Engineer: The target is a PqqD family protein from Bacteria candidate phyla: MNGNSIFIKKNKLTHRVQENAGMAFDTEKEILYEMNGIASEIFNQIDGKKTVGEIVDYFLSKYIGDKESITKDIYIQLHDFLKFGMIQFKDDFFQ

The starting binder is a nanobody, numbered sequentially along its chain: QVQLVESGGGLVQAGGSLRLSCAASGNLGDVSAMGWYRQTPGSQRELVATIGVLGGRFAGNTNYVDSVKGRFTISGDNAKNTVYLQMSSLKPEDTAVYYCNLKPTGDNGNLNVYYWGQGTQVTVSS

Structure prediction before any mutation:
Amino acid sequence: MNGNSIFIKKNKLTHRVQENAGMAFDTEKEILYEMNGIASEIFNQIDGKKTVGEIVDYFLSKYIGDKESITKDIYIQLHDFLKFGMIQFKDDFFQ
Amino acid sequence: QVQLVESGGGLVQAGGSLRLSCAASGNLGDVSAMGWYRQTPGSQRELVATIGVLGGRFAGNTNYVDSVKGRFTISGDNAKNTVYLQMSSLKPEDTAVYYCNLKPTGDNGNLNVYYWGQGTQVTVSS
Repeated sequence: MNGNSIFIKKNKLTHRVQENAGMAFDTEKEILYEMNGIASEIFNQIDGKKTVGEIVDYFLSKYIGDKESITKDIYIQLHDFLKFGMIQFKDDFFQ
Repeated sequence: QVQLVESGGGLVQAGGSLRLSCAASGNLGDVSAMGWYRQTPGSQRELVATIGVLGGRFAGNTNYVDSVKGRFTISGDNAKNTVYLQMSSLKPEDTAVYYCNLKPTGDNGNLNVYYWGQGTQVTVSS
């Protein structure tokens, strides 16, 4: 993935957010995903429209911290979402 | 993706014993726990037992729901990537579908994932 990549959420995931945590459930495979507040916020930015670069820019504008560390953390989180089948590349979905 | 295969269920008389097995296959990153849950029709899955995993090895940090303490034992075989539930002194209320689960974590610790097997039926007759 790179800064121009665009992701969509996997179909039929439910996502609920409480004050500082989130849950998603894949009803077809019966997989439960438990996210902390940061993971849930990143997951909420995935809309099939924003690039990874735009998602990173959103968090850089929202949080105070080292730019390289924040960028790296977002890339790691998106990779985890891919690894566990919570998101997919937009282009792969429409093939 | 991870696949979990449960086995060892069946019909047993009250007071009897069964041993459930759950073999994990697939390539996951860090795994933090495996365990057993059970479910009766119309209810949510209930925790039965968990065993901790550290550095890819079963760590012996076990937890049990109060209703099975002293009757059930969870254990693991590192060589086979398999978790066992030894059930003894079985009661009719232990009747349920038993599901193995595997809980990997994401690389940064922000995400916990709970994978389930297909389930194995345990029926305890009076």

Where do they meet?

Analyst: Mostly through the binder's CDR3. It pairs backbones with the target around Leu32, Glu34 and Asn36, and lies against a target helix carrying Gln77, Asp80 and Phe84. All structures and binding outcomes here are computational estimates, and none has been measured.

Engineer: Does p.Gly29Gln + p.Gly106Phe improve binding, or is it a liability?

Analyst: It's a predicted liability, with no reliable pose. Gly29 in CDR1 has no lasting contact, while Gly106 in CDR3 grazes the target's Asp80 and Phe84. A ring may crowd that spot, though either mutation could be responsible.

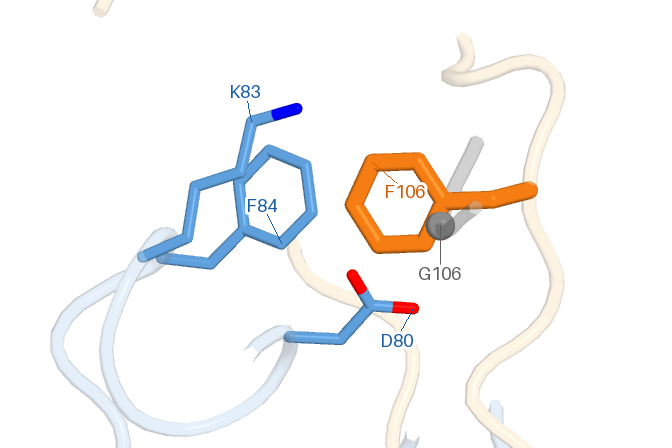
Mutation p.Gly106Phe overlaid on the earlier pose near Asp80, Lys83 and Phe84, with the old residue gray, the new orange and the target blue. Each close-up shows one of several predicted models, with close polar atoms joined by dashes; the text counts only contacts that most of the models share.

Engineer: Does p.Gly106Lys weaken or strengthen the grip?

Analyst: It weakens the predicted grip. Lysine could in principle pair with the target's Asp80, but no dependable pose emerges, perhaps because it is too long.

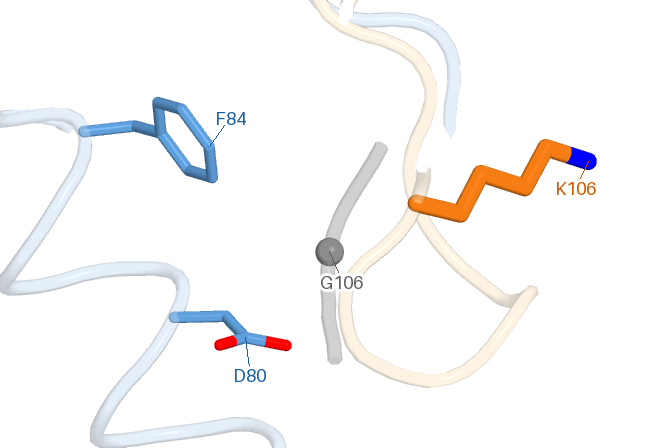
Mutation p.Gly106Lys near the target's Asp80 and Phe84.

Engineer: What's the effect of p.Leu28Ile + p.Gly106Arg?

Analyst: Negative, as predicted, and the pose is uncertain. Leu28 in CDR1 has no stable contact to lose, so I suspect bulk at 106 again. The starting design remains the current lead.

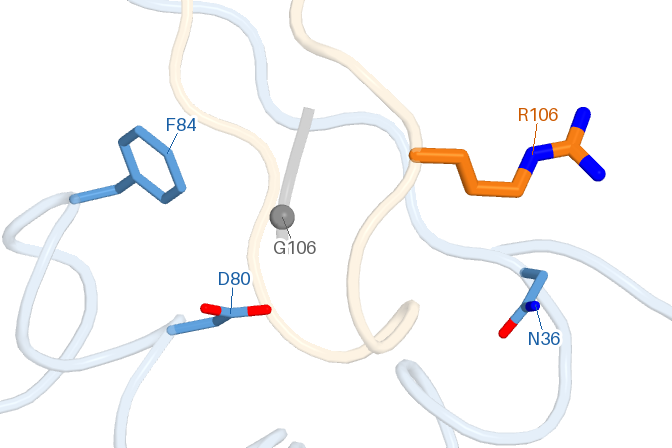
Mutation p.Gly106Arg overlaid on the earlier pose near the target's Asn36, Asp80 and Phe84.

Engineer: Does p.Gly106Thr help or hurt?

Analyst: It helps predicted binding and becomes the current lead. Threonine rests against the target's Phe84, which glycine only brushed, suggesting that a compact, branched side chain fits. The binder's Leu111 loses Phe84, but its Asp107 gains a hydrogen bond to the target's His79, and framework Trp116 gains a backbone bond to the target's Glu30.

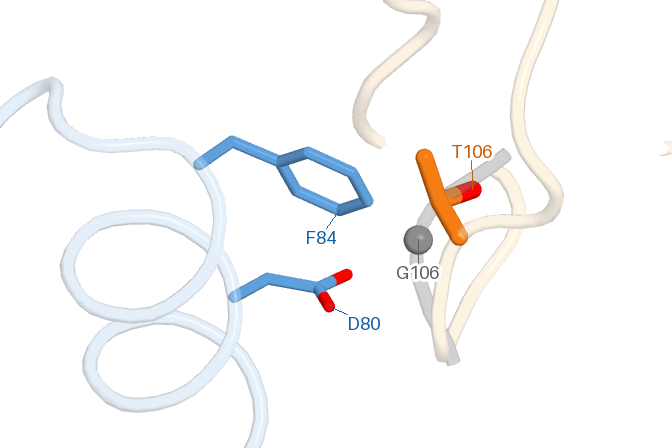
Mutation p.Gly106Thr beside the target's Asp80 and Phe84.

Engineer: Is the grip tighter or looser with p.Asn112Val + p.Tyr114Asn?

Analyst: Tighter in the model, so both CDR3 mutations join the current lead. Val112 gives up a hydrogen bond to the target's Glu34 but keeps the backbone pairing, and valine generally suits strands. Asn114 trades tyrosine's packing against Glu34 for a hydrogen bond, keeps its hold on the target's Leu32, and adds a bond to that backbone. The binder's Asp107 loses its salt bridge to the target's Lys83. Neither mutation can be credited alone.

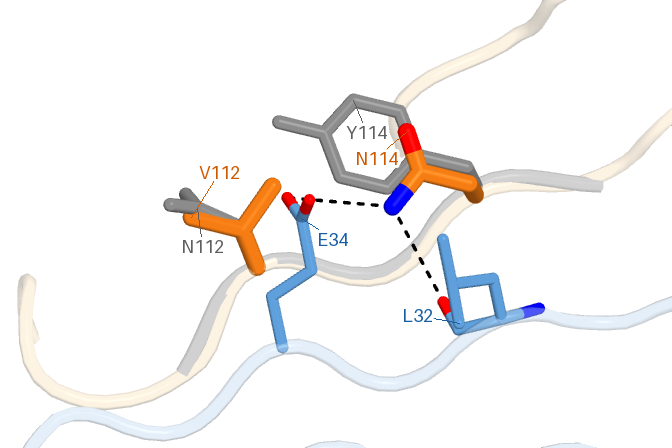
Mutations p.Asn112Val + p.Tyr114Asn along the target's Leu32 and Glu34.

Engineer: What does p.Thr105Ser + p.Tyr115Val do to binding?

Analyst: It lowers predicted binding. In CDR3, either residue at 105 only skims the target's Lys83 and Phe84. Tyr115 lies against the target's Ile31, which valine hardly reaches, so lost hydrophobic cover is the likelier cause.

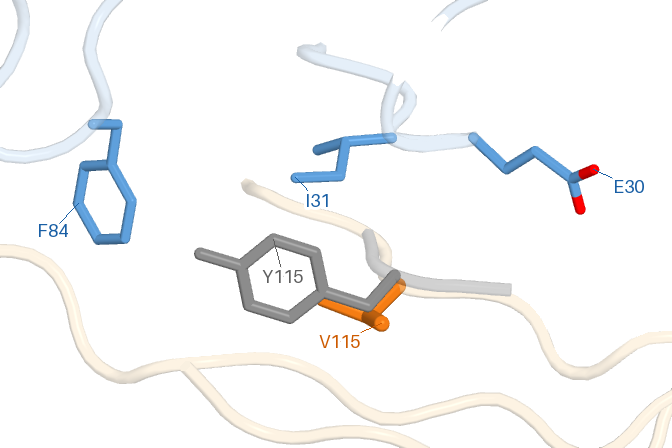
Mutation p.Tyr115Val with the target's Glu30, Ile31 and Phe84.

Engineer: Is p.Thr105Leu + p.Asn108Arg an asset or a liability?

Analyst: A large predicted liability, leaving no credible pose. Asn108 in CDR3 hydrogen-bonds to the target's Gln77, and arginine may be too long to do so. Leucine also adds bulk at 105, so the cause is unresolved.

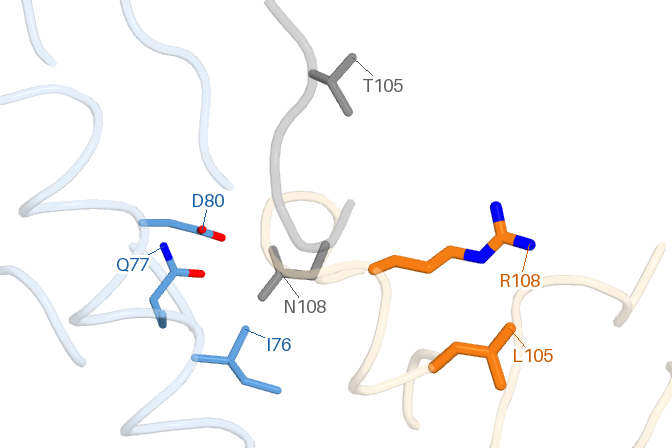
Mutations p.Thr105Leu + p.Asn108Arg with the target's Ile76, Gln77 and Asp80.

Engineer: Does p.Asp30Asn + p.Gly56Asn strengthen or weaken the hold?

Analyst: It strengthens the computed hold, and both enter the current lead. These CDR1 and CDR2 positions make no consistent target contact before or after, so contacts don't explain the gain.

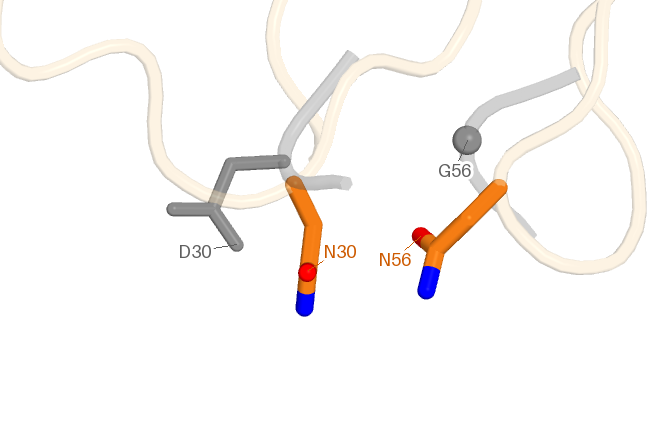
Mutations p.Asp30Asn + p.Gly56Asn, with no target residue close enough to draw.

Engineer: What's the effect of p.Phe58Ile + p.Val112Asn?

Analyst: Strongly negative in the prediction, with no settled pose. Phe58 in CDR2 makes no regular contact, while Val112 pairs with the backbone of the target's Glu34. Earlier designs accommodate Asn112, so either its effect depends on neighbours such as Asn114, or Phe58 supports the binder's shape.

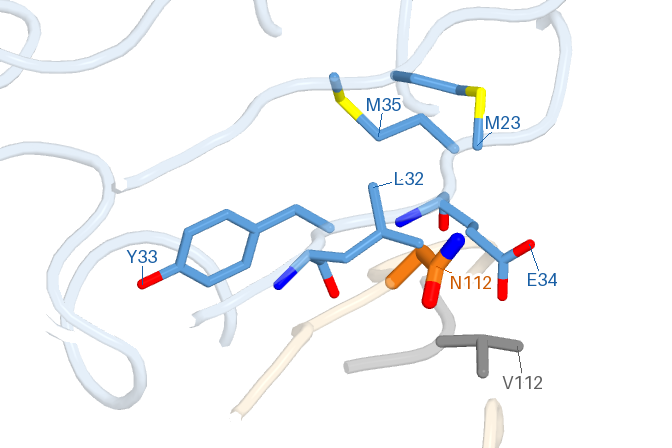
Mutation p.Val112Asn overlaid on the earlier pose near the target's Leu32, Tyr33 and Glu34.

Engineer: Does p.Leu111Tyr + p.Asn114Val improve binding or impair it?

Analyst: It badly impairs predicted binding, and the pose becomes unreliable. Leu111 in CDR3 nestles against the target's Asp80 and Met86, where tyrosine may not fit. Valine at 114 also lacks the amide that can bond to the target's Leu32 and Glu34.

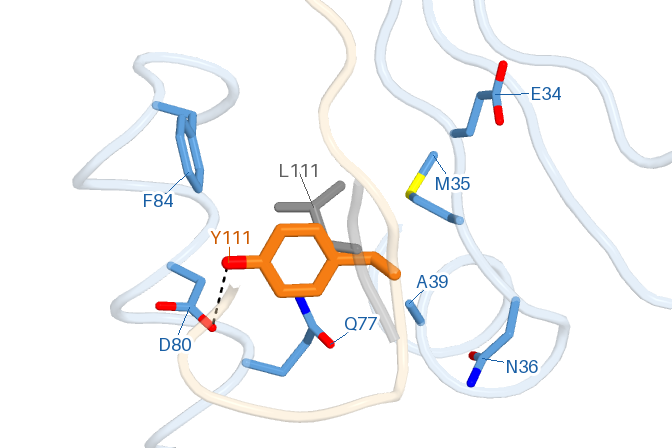
Mutation p.Leu111Tyr among the target's Met35, Asn36, Asp80 and Phe84.

Engineer: How does the grip fare with p.Asp107Tyr + p.Val112Pro?

Analyst: It is expected to be far weaker, with no trustworthy pose. Asp107 in CDR3 bonds to the target's His79 and Asp80, despite sharing the latter's charge. Tyrosine removes that repulsion but adds bulk, while proline lacks the backbone NH that could pair with the target's Glu34.

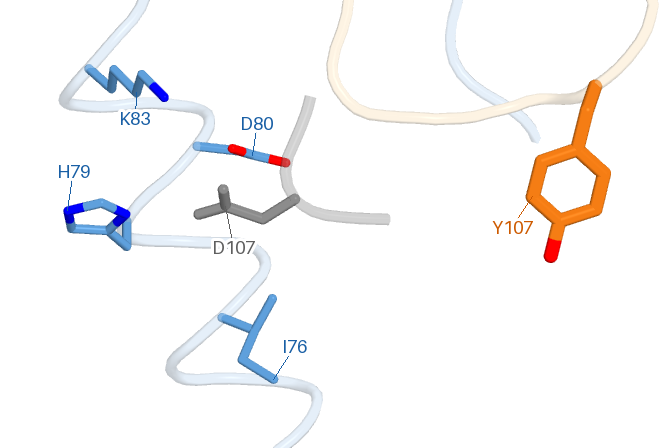
Mutation p.Asp107Tyr overlaid on the earlier pose near the target's His79, Asp80 and Lys83.

Engineer: In a word or two, what's the effect of p.Leu111Arg + p.Val113Met?

Analyst: Very negative, computationally, and no pose is convincing. Arginine puts charge where leucine meets the target's Met86. Methionine lengthens a CDR3 side chain that sits against the target's Tyr33 and Phe84. Either could disrupt this hydrophobic patch.

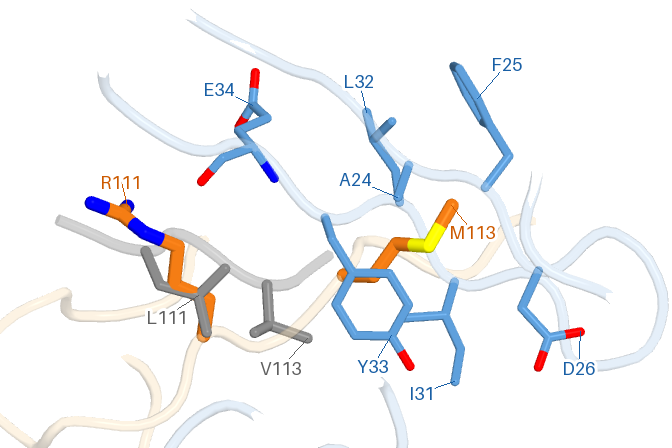
Mutations p.Leu111Arg + p.Val113Met overlaid on the earlier pose near the target's Ile31, Leu32, Tyr33 and Glu34.

Engineer: Is p.Thr106Ser a gain or a loss?

Analyst: A large predicted loss, without a dependable pose. Serine keeps the hydroxyl but drops the methyl, suggesting that this group helps seat the loop against the target's Phe84.

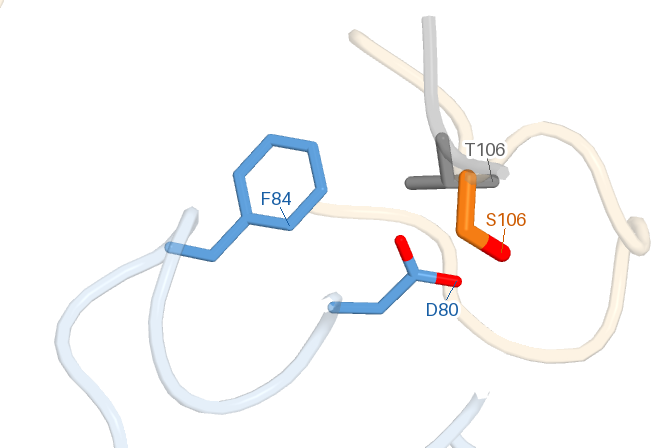
Mutation p.Thr106Ser beside the target's Asp80 and Phe84.

Engineer: Does p.Thr106Ser + p.Gly109Ser loosen or tighten the grip?

Analyst: It greatly loosens the modelled grip. Here Ser106 does reach the target's Phe84, CDR3 position 109 still just brushes the target's Asn36, and the binder's Thr105 gains a backbone hydrogen bond to the target's Lys83. Those contacts don't explain the drop, but both Ser106 candidates fare poorly.

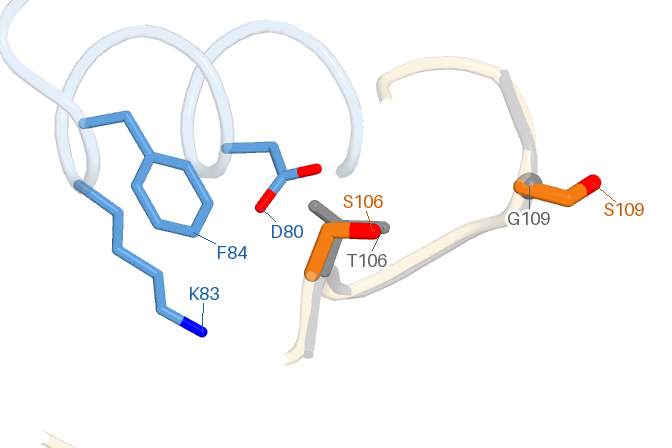
Mutations p.Thr106Ser + p.Gly109Ser with the target's Asp80, Lys83 and Phe84.

Engineer: What's the effect of p.Leu54Glu + p.Pro104Ile?

Analyst: Positive, as predicted, and both pass into the current lead. Position 54 in CDR2 has no stable contact either way. In CDR3, Ile104 keeps proline's contact with the target's Phe84 and may let the loop resettle. The binder's Lys103 gains a salt bridge to the target's Glu34, and Thr106 now also meets the target's Asp80. The binder's Asp107 loses its hydrogen bonds but escapes the repulsion from Asp80. The two mutations' shares can't be separated.

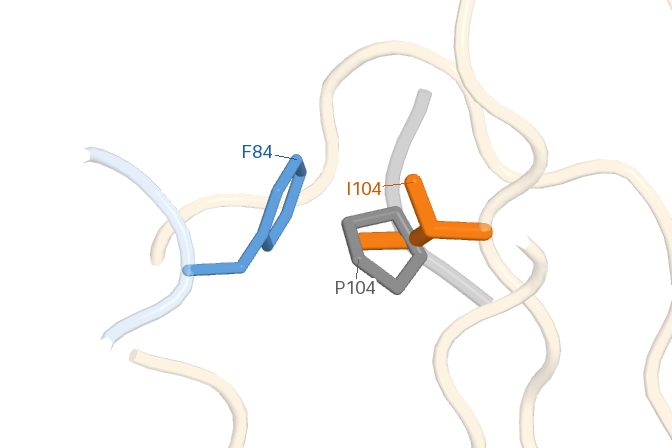
Mutation p.Pro104Ile beside the target's Phe84.

Engineer: Does p.Asn108Ser + p.Asn110Thr benefit binding or harm it?

Analyst: It harms predicted binding. Ser108 loses the hydrogen bond to the target's Gln77 and only grazes its Asp80. Thr110, also in CDR3, keeps the Gln77 bond, plus packing and backbone pairing with the target's Asn36, but loses another bond to Asn36. The longer amides probably reach these partners better.

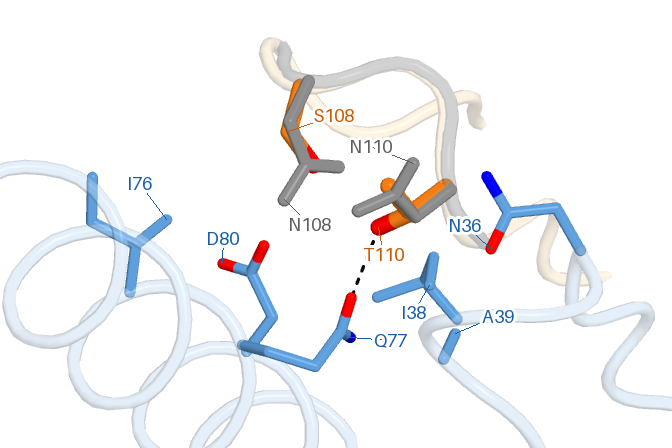
Mutations p.Asn108Ser + p.Asn110Thr near the target's Asn36, Gln77 and Asp80.

Engineer: Does p.Val31Arg + p.Ser32Gly weaken or strengthen the grip?

Analyst: Neither; the predicted grip is essentially unchanged, and the current lead stays. Neither CDR1 position holds a target contact before or after.

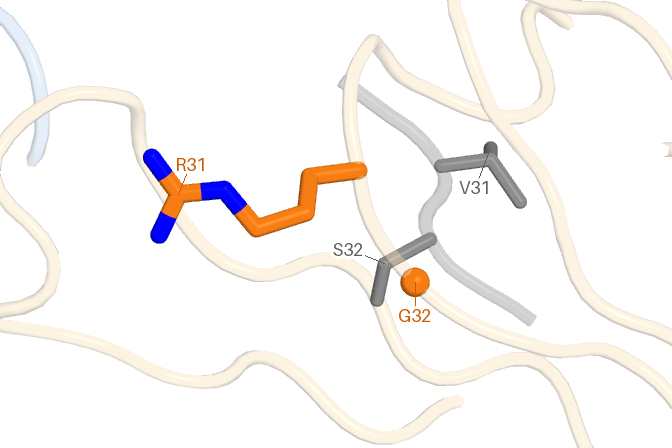
Mutations p.Val31Arg + p.Ser32Gly, with the old binder overlaid on the new pose and no target residue close enough to draw.

Engineer: What's the effect of p.Thr106Tyr + p.Tyr115Glu?

Analyst: Strongly negative by prediction, with no secure pose. Tyrosine may crowd threonine's place against the target's Asp80 and Phe84. Glutamate replaces the ring covering the target's Ile31 with a negative charge, near the target's Glu30. Either could contribute.

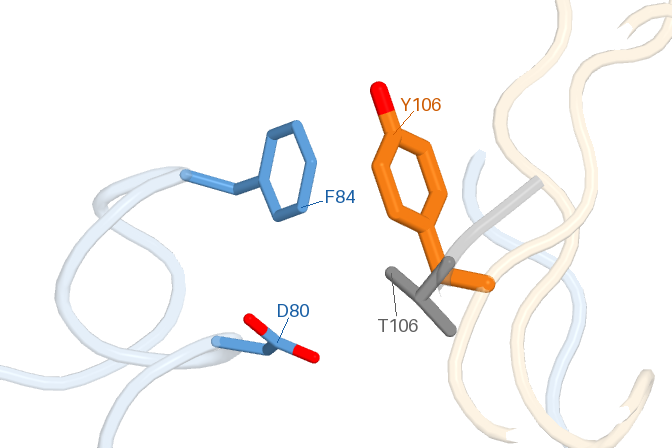
Mutation p.Thr106Tyr beside the target's Asp80 and Phe84.

Engineer: Which design is best overall?

Analyst: The one carrying p.Asp30Asn + p.Leu54Glu + p.Gly56Asn + p.Pro104Ile + p.Gly106Thr + p.Asn112Val + p.Tyr114Asn. It has a confidently modelled interface and far better predicted binding than the start: QVQLVESGGGLVQAGGSLRLSCAASGNLGNVSAMGWYRQTPGSQRELVATIGVEGNRFAGNTNYVDSVKGRFTISGDNAKNTVYLQMSSLKPEDTAVYYCNLKITTDNGNLVVNYWGQGTQVTVSS

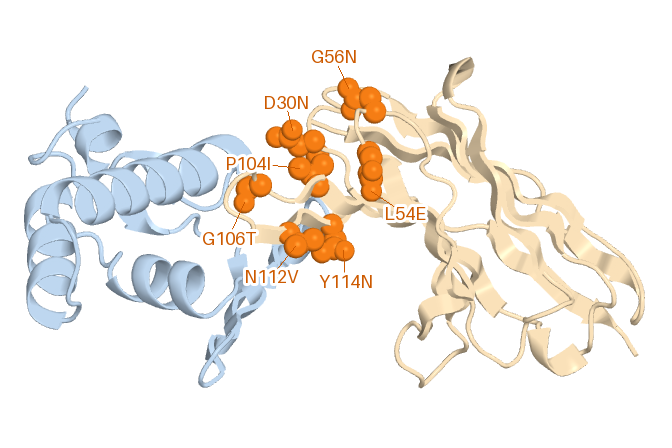
The final complex, with the target pale blue, the binder pale orange and the side chains that differ from the start as orange spheres.

Engineer: What does this target want from a binder?

Analyst: The predictions favor a CDR3 that pairs backbones through positions 110, 112 and 114 with the target's Asn36, Glu34 and Leu32. The binder's Ile104, Thr106, Leu111 and Val113 supply modestly sized side chains to cover the target's Tyr33, Phe84 and Met86, while Tyr115 covers its Ile31. Asparagines at binder positions 108, 110 and 114 bond to the target's Gln77, Asn36 and Glu34, and the binder's Lys103 complements that glutamate's charge.

The predictions favor threonine at 106 over glycine, serine or anything bulky. They also argue against bulk or charge at 111, proline in the paired strand, shorter side chains at 108 and 110, and losing the ring at 115, though those warnings come only from paired mutations.